The starting design was a 118-residue nanobody that had no well-defined predicted position on its target, subunit F of a V-type ATP synthase from Spirochaetota. All structures and binding changes described here came from a computational assessment of predicted interfaces, and none was measured.

Target sequence: MSNENSSISSSTILSQVAVIGDQDTVVGFKAIGFDTFILEKKEGEDPSIMANKIISILRKSYKIIYITESLYMLAENEIEQYLANKPYPILTIVPSSSSQKNIAFDSMKKLVERALGGSFF

Starting nanobody: QVQLVQSGGGLVQAGGSLRLSCAASVRIDSINFIGWYRQAPGKQRELVADISNDGETDYADSGKGRFTISRDNAKNTVYLQMNRLKPEDTAVYYCHAFSYGDSPIDAWGQGTQVTVSS

Folding the sequences together gives this model.
């Protein structure tokens, strides 16, 4: 990954990148310029509804999609079945803000910095 | 709040056709996804088809090639045309509207029964 030779415009790359997560997690990625999809688990809702919402987003033409760990785990089987034998989107799991109290904030910051192309590396 | 009003269900012979309608209380070009789920007795609610605000459509395998989703922005209405209906298509069909971001929408219609007799 070249830090110094970003010949592709940042806005073009970021328009091909999305993040799926809870409100608190996605707000940081929105500030970077990613398309954001806020999905919150609802008490008593059939898990298949959440899975279908996630799959609907995966069908969009993004190249890279970040998804919070909690949402990925809810729909893991459906996601992996959908993605089988597809080159895109490339799905990357990120820690959610709700789990940051138990997981290092440094990992979340590095994912955000990496998404910016490094501070544009 | 977004209201979704459904119509067009009913009883039909196998091989027949039905068109389901879902009218929204807000402009549908501002809703990211509108579509239909269905729920047969004793089964979980499953996606049938949806259409995005940019016109992309998606269909579950069970209805692919037989069902067509479309929208009419002037009437704030989304349609599901169901052709060559089978008894297995018997279910309650629910319209669902979903939007993300700063003004989220997650709304369901009242449900309409579709019954396909042999």
């Amino acid at each position: 990954m070249s830090n110094e030779n970003s010949s592709i415009s940042s806005s073009t790359i970021l328009s091909q990148v999305a993040v799926i997560g809870d409100q608190d997690t996605v707000v940081g990625f929105k500030a970077i310029g990613f398309d954001t999809f806020i999905l919150e688990k609802k008490e008593g809702e059939d898990p298949s509804i959440m899975a279908n919402k996630i799959i609907s987003i995966l069908r969009k033409s993004y190249k890279i999609i970040y998804i919070t760990e909690s949402l990925y785990m809810l729909a893991e089987n459906e996601i992996e079945q959908y993605l089988a034998n597809k080159p895109y989107p490339i799905l990357t799991i990120v820690p959610s803000s709700s789990s940051q109290k138990n997981i290092a904030f440094d990992s979340m910051k590095k994912l955000v910095e990496r998404a910016l192309g490094g501070s544009f590396f | 709040q977004v209201q979704l009003v459904q119509s067009g269900g009913g009883l039909v012979q196998a091989g027949g056709s039905l068109r389901l309608s879902c009218a929204a209380s807000v402009r549908i070009d501002s809703i990211n996804f509108i579509g239909w789920y269905r729920q047969a007795p004793g089964k979980q609610r499953e996606l049938v088809a949806d259409i995005s605000n940019d016109g992309e459509t998606d269909y579950a395998d069970s209805g692919k090639g037989r069902f067509t989703i479309s929208r009419d922005n002037a009437k704030n209405t989304v349609y599901l045309q169901m052709n060559r209906l089978k008894p297995e298509d018997t279910a309650v069909y629910y319209c669902h509207a979903f939007s993300y971001g700063d003004s989220p929408i997650d709304a369901w219609g009242q449900g309409t029964q579709v019954t396909v007799s042999s």

Residues are numbered sequentially along each chain, without an antibody numbering scheme. Each mutant was made from the running best, initially the starting design, and compared with it.

The first mutant changed phenylalanine 98 to tryptophan and tyrosine 100 to isoleucine in the binder's CDR3, where neither residue had an assignable partner. Computed binding stayed about level, and the swaps were not kept. Enlarging one ring and removing the other left the placement uncertain.

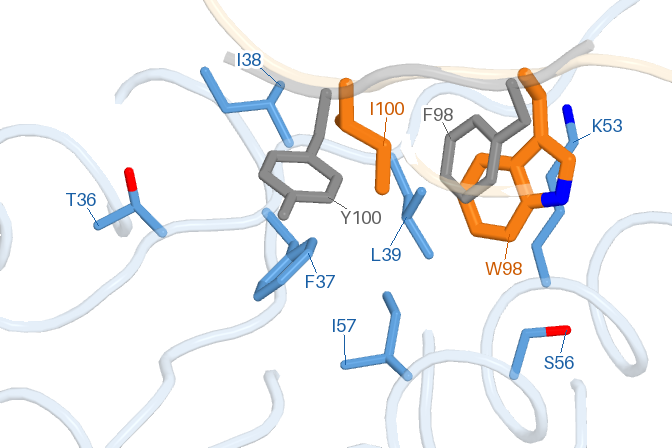
Phenylalanine 98 to tryptophan and tyrosine 100 to isoleucine, with old side chains gray, new ones orange, and target residues including Phe37 and Lys53 blue. Here and below, any dashes link polar atoms that lie close in one sampled model; the description keeps to bonds found in a majority of the models.

Phenylalanine 33 to valine, in CDR1, was next paired with tyrosine 100 to phenylalanine, again with no known contacts to lose. The calculation showed no real preference, so the starting design stayed. Shrinking one side chain and deleting the other's hydroxyl produced no reliable interface.

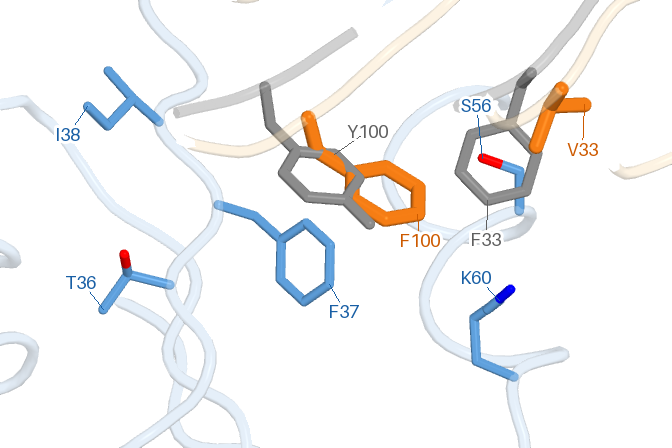
Phenylalanine 33 to valine and tyrosine 100 to phenylalanine, with target Phe37, Ser56 and Lys60.

Serine 52 to glutamate, in CDR2, and phenylalanine 98 to proline likewise replaced residues without defined partners. This mutant underperformed in silico and was dropped. Its position was also unresolved, so no contact explained the decline.

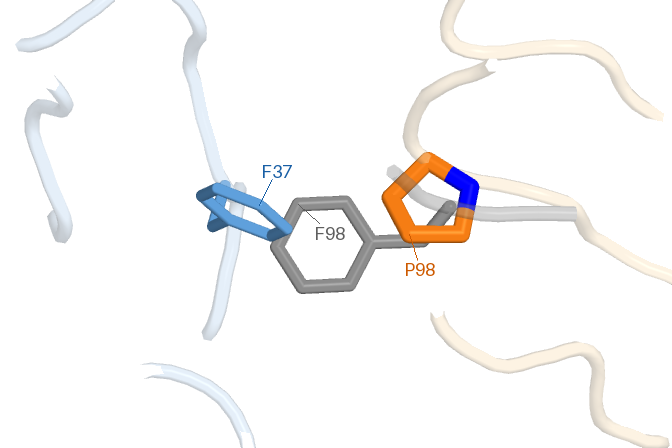
Phenylalanine 98 to proline beside target Phe37, with the old binder laid onto the new pose.

Two CDR2 acids, neither with an established contact, were then exchanged: aspartate 50 to leucine and aspartate 58 to phenylalanine. The pair was disfavored by the calculation and discarded. The added hydrophobic surface did not settle the binder, and the cause of the loss remained unclear.

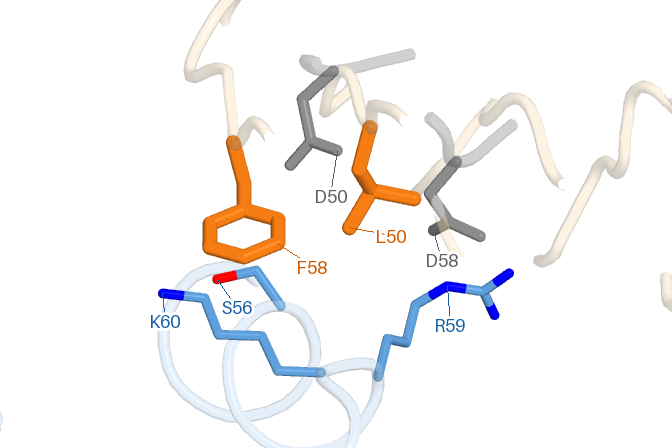
Aspartate 50 to leucine and aspartate 58 to phenylalanine, with target Ser56, Arg59 and Lys60.

Phenylalanine 33 to methionine and tyrosine 100 to asparagine replaced two rings whose partners were still unknown. Computed binding went down, and the starting design was retained. There was no dependable structure from which to infer a reason.

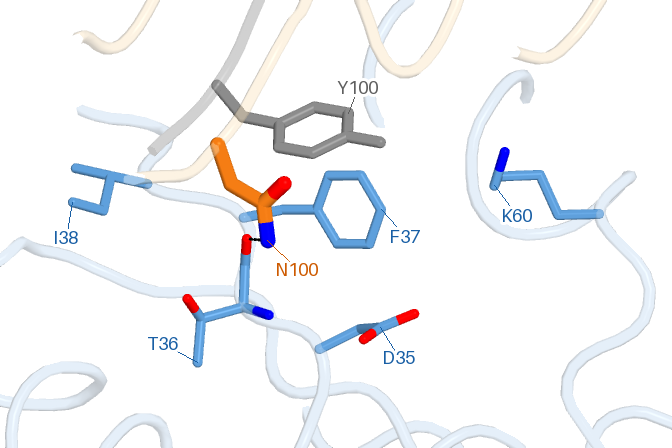
Tyrosine 100 to asparagine, with target Asp35 through Ile38 and Lys60.

The next mutant combined serine 52 to leucine with glutamate 56 to aspartate, at CDR2 positions with no assigned contacts. It outperformed the starting design in silico by a wide margin and became the running best. The binder now sat in a defined position, with Leu52 against Ser56 and Arg59 of a target helix and Asp56 forming a salt bridge to that arginine. Leucine plausibly covered the arginine's aliphatic stem while the shorter acid met its charged tip, although neither swap was tested alone.

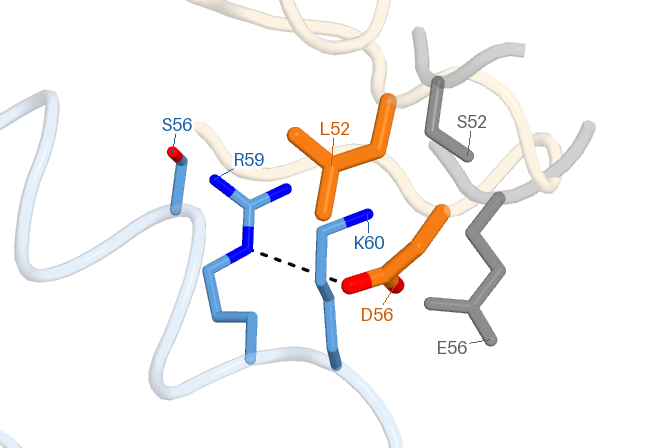
Serine 52 to leucine and glutamate 56 to aspartate, with target Ser56, Arg59 and Lys60.

In this arrangement, binder Phe33 rested on target Ser56, and binder Phe98 on target Lys53. Changing phenylalanine 33 to tyrosine and phenylalanine 98 to leucine was predicted to diminish binding sharply, and neither swap was kept. The defined placement disappeared. An extra hydroxyl at position 33 may have crowded the helix, but the leucine could also have been responsible.

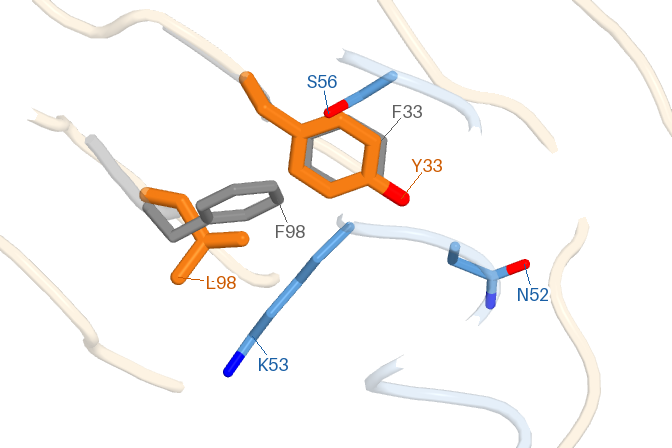
Phenylalanine 33 to tyrosine and phenylalanine 98 to leucine, laid onto the earlier pose with target Asn52, Lys53 and Ser56.

Aspartate 50 to glycine came with tyrosine 100 to lysine. The aspartate had formed a salt bridge with target Arg59, while the tyrosine lay against target Phe37, Ile57 and Lys60 and hydrogen-bonded to Ser56. Expected to be a much weaker binder, the mutant was set aside. It could not be placed reliably, perhaps because it both removed a charge pair and brought a positive charge into a partly hydrophobic site bordered by lysine.

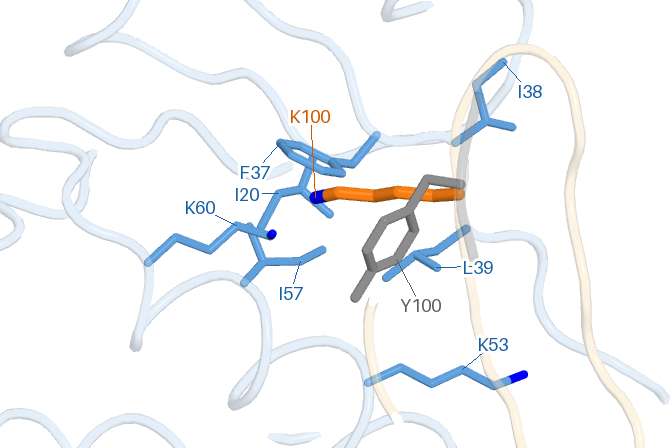
Tyrosine 100 to lysine, laid onto the earlier pose among target residues including Phe37, Ile57 and Lys60.

Asparagine 53 to aspartate and aspartate 58 to asparagine altered CDR2 residues that only grazed target Lys60 and Arg59, respectively. Computed binding went up, and both swaps entered the running best. Binder Asp53 gained a salt bridge to Lys60, and binder Asn58 settled against Arg59. Since net charge was unchanged, the benefit probably reflected where the charge sat.

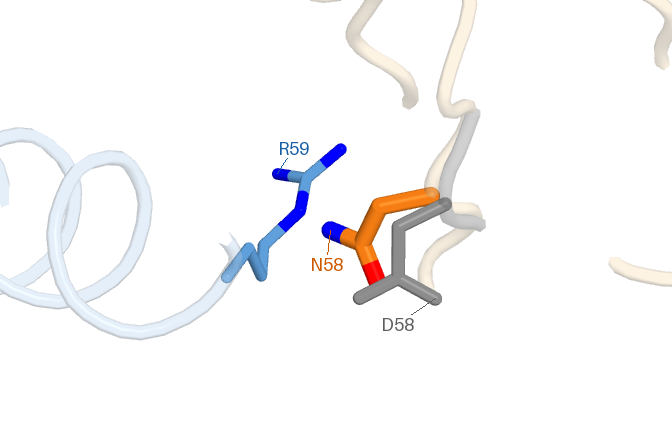
Aspartate 58 to asparagine beside target Arg59.

Isoleucine 28 to valine changed a CDR1 residue with no persistent partner, while phenylalanine 98 to proline removed a ring lying on target Leu39 and Lys53. The calculation disfavored this mutant, leaving the running best unchanged. Pro98 touched Lys53 but no longer reached Leu39, and binder Tyr100 picked up a contact with Lys53. The lost packing may have mattered here, although an indirect effect of Val28 could not be excluded.

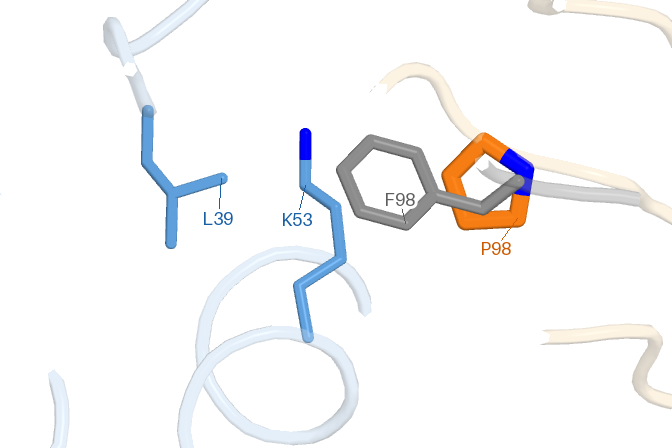
Phenylalanine 98 to proline, with target Leu39 and Lys53.

Leucine 52 to serine and aspartate 53 to asparagine restored two original residues. The leucine had covered target Ser56 and Arg59, and the aspartate had paired with target Lys60. Computed binding fell steeply, and the reversions were rejected. Neither restored residue held a lasting contact, and binder Asp56 lost a backbone hydrogen bond to Arg59, although binder Gln44 now met target Asp46. Together, the two positions appeared to hold CDR2 against the helix.

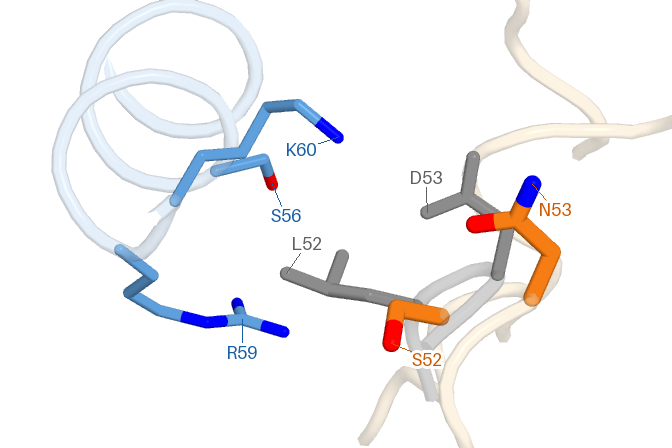
Leucine 52 to serine and aspartate 53 to asparagine, with target Ser56, Arg59 and Lys60.

Phenylalanine 33 to valine was then combined with phenylalanine 98 to proline, replacing one ring on target Ser56 and another on target Leu39 and Lys53. The combination was predicted to boost binding and became the running best. Val33 still touched Ser56, and Pro98 kept only Lys53. Binder Tyr100 gained packing on Lys53 and a backbone-to-backbone hydrogen bond with Ile38 in a target strand. Binder Asn32 gained a hydrogen bond to target Lys60, while binder Asp106 lost its salt bridge to target Lys42. Because Pro98 had appeared in two disfavored mutants and Val33 in a neutral one, the gain seemed to depend on context, with two smaller side chains perhaps letting the loops sit closer.

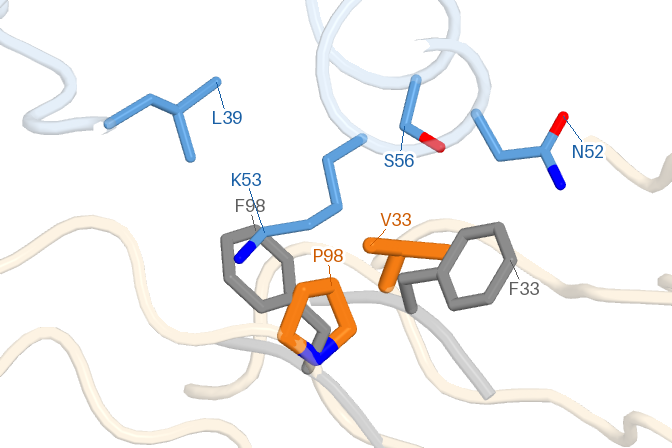
Phenylalanine 33 to valine and phenylalanine 98 to proline, with target Leu39, Asn52, Lys53 and Ser56.

Aspartate 50 to histidine and aspartate 53 to glutamine replaced salt-bridge partners of target Arg59 and Lys60, respectively. The mutant underperformed heavily in silico and was not kept. Its placement became uncertain, as might follow from presenting two largely neutral side chains to a basic patch.

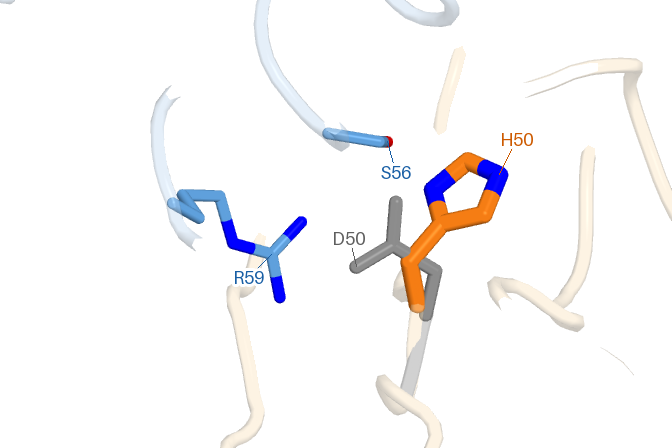
Aspartate 50 to histidine, laid onto the earlier pose with target Ser56 and Arg59.

Valine 33 to threonine and leucine 52 to glutamate followed, the valine having touched target Ser56 and the leucine, by now, target Arg59 and Lys60. The calculation strongly disfavored the pair, which was discarded. No dependable interface remained. Although glutamate might seem suited to basic neighbors, the result suggested that nonpolar packing mattered more at one or both positions.

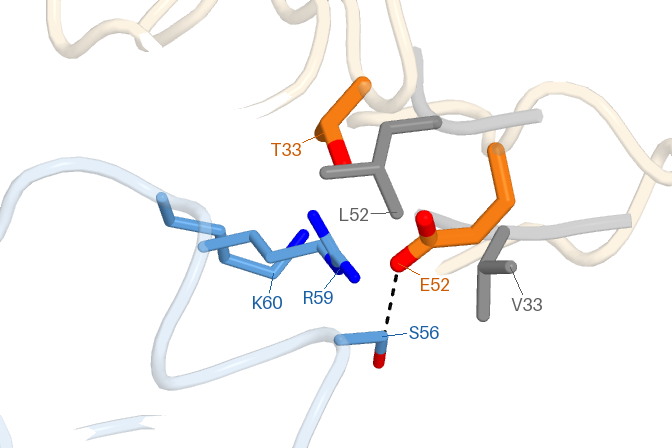
Valine 33 to threonine and leucine 52 to glutamate, with target Ser56, Arg59 and Lys60.

In CDR3, serine 99 to valine accompanied proline 104 to tryptophan. The serine had brushed target Ile38, Leu39 and Lys53, and the proline's backbone had hydrogen-bonded to target Lys42. This mutant was expected to be a far weaker binder and was dropped. It had no settled position, possibly because the added bulk or the loss of proline's rigidity reshaped the loop.

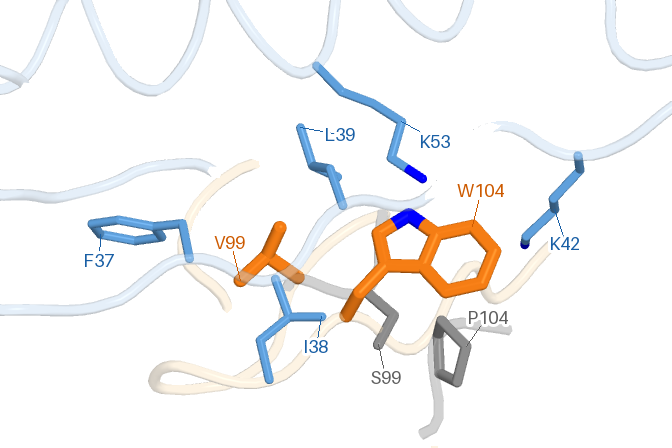
Serine 99 to valine and proline 104 to tryptophan, laid onto the earlier pose with target Ile38, Leu39, Lys42 and Lys53.

Asparagine 32 to threonine changed a CDR1 residue hydrogen-bonded to target Lys60, and threonine 57 to serine changed a CDR2 residue that skimmed target Arg59. Computed binding was essentially unchanged, and the running best stood. Thr32 leaned on Lys60, perhaps offsetting the lost hydrogen bond, while Ser57 remained peripheral.

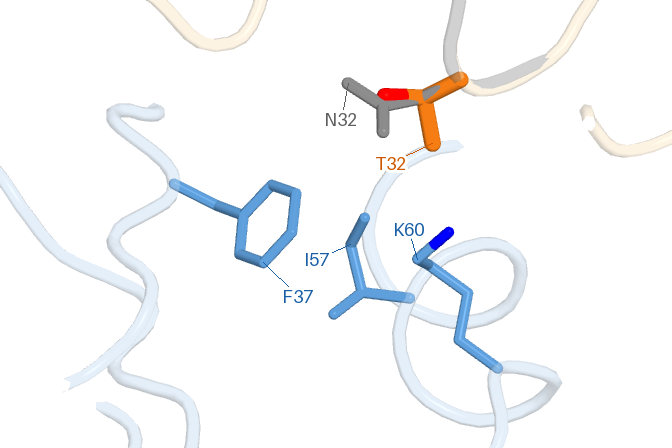
Asparagine 32 to threonine, with target Phe37, Ile57 and Lys60.

The best design overall therefore carried Val33, Leu52, Asp53, Asp56, Asn58 and Pro98. It far outperformed the starting design in silico and had a confidently predicted interface.

Final sequence: QVQLVQSGGGLVQAGGSLRLSCAASVRIDSINVIGWYRQAPGKQRELVADILDDGDTNYADSGKGRFTISRDNAKNTVYLQMNRLKPEDTAVYYCHAPSYGDSPIDAWGQGTQVTVSS

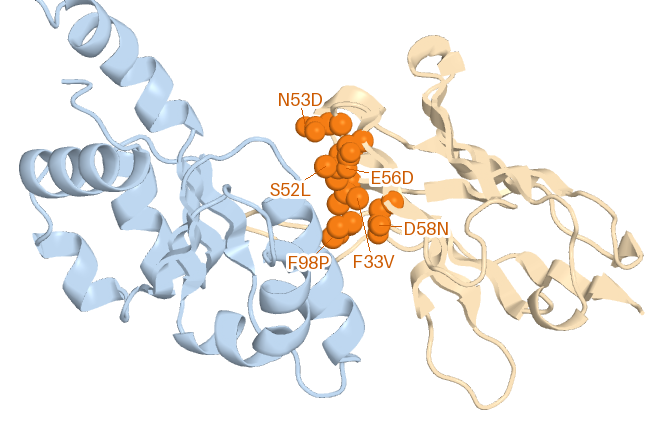
The whole final complex, with the target pale blue, the binder pale orange, and side chains that differ from the start as orange spheres.

Against this target, the predictions favored a binder that met the basic helix with both acids and nonpolar packing. Binder Asp50 and Asp56 paired with target Arg59, and binder Asp53 with target Lys60. Binder Leu52 lay against both basic side chains, with Asn58 adding contact to the arginine. In CDR3, the aromatic Tyr100 spanned target Phe37 and Leu39 in the strand and Lys53 and Ile57 in the helix, while its backbone bonded to Ile38. The binder's compact Val33 and Pro98 were favored as a pair. Further contacts came from binder residues that were never varied: Tyr37, Leu47 and Trp108 in the framework covered target Ile49 and Asn52, and Asp106 paired with target Lys53, despite lying near the like charge of target Glu45.

The predictions argued against removing the acids at binder positions 50 and 53, placing serine or glutamate at 52, tyrosine or threonine at 33, or lysine at 100, and adding bulk at 99 and 104. Each of these cautions rested on paired swaps, so none could be pinned on a single residue.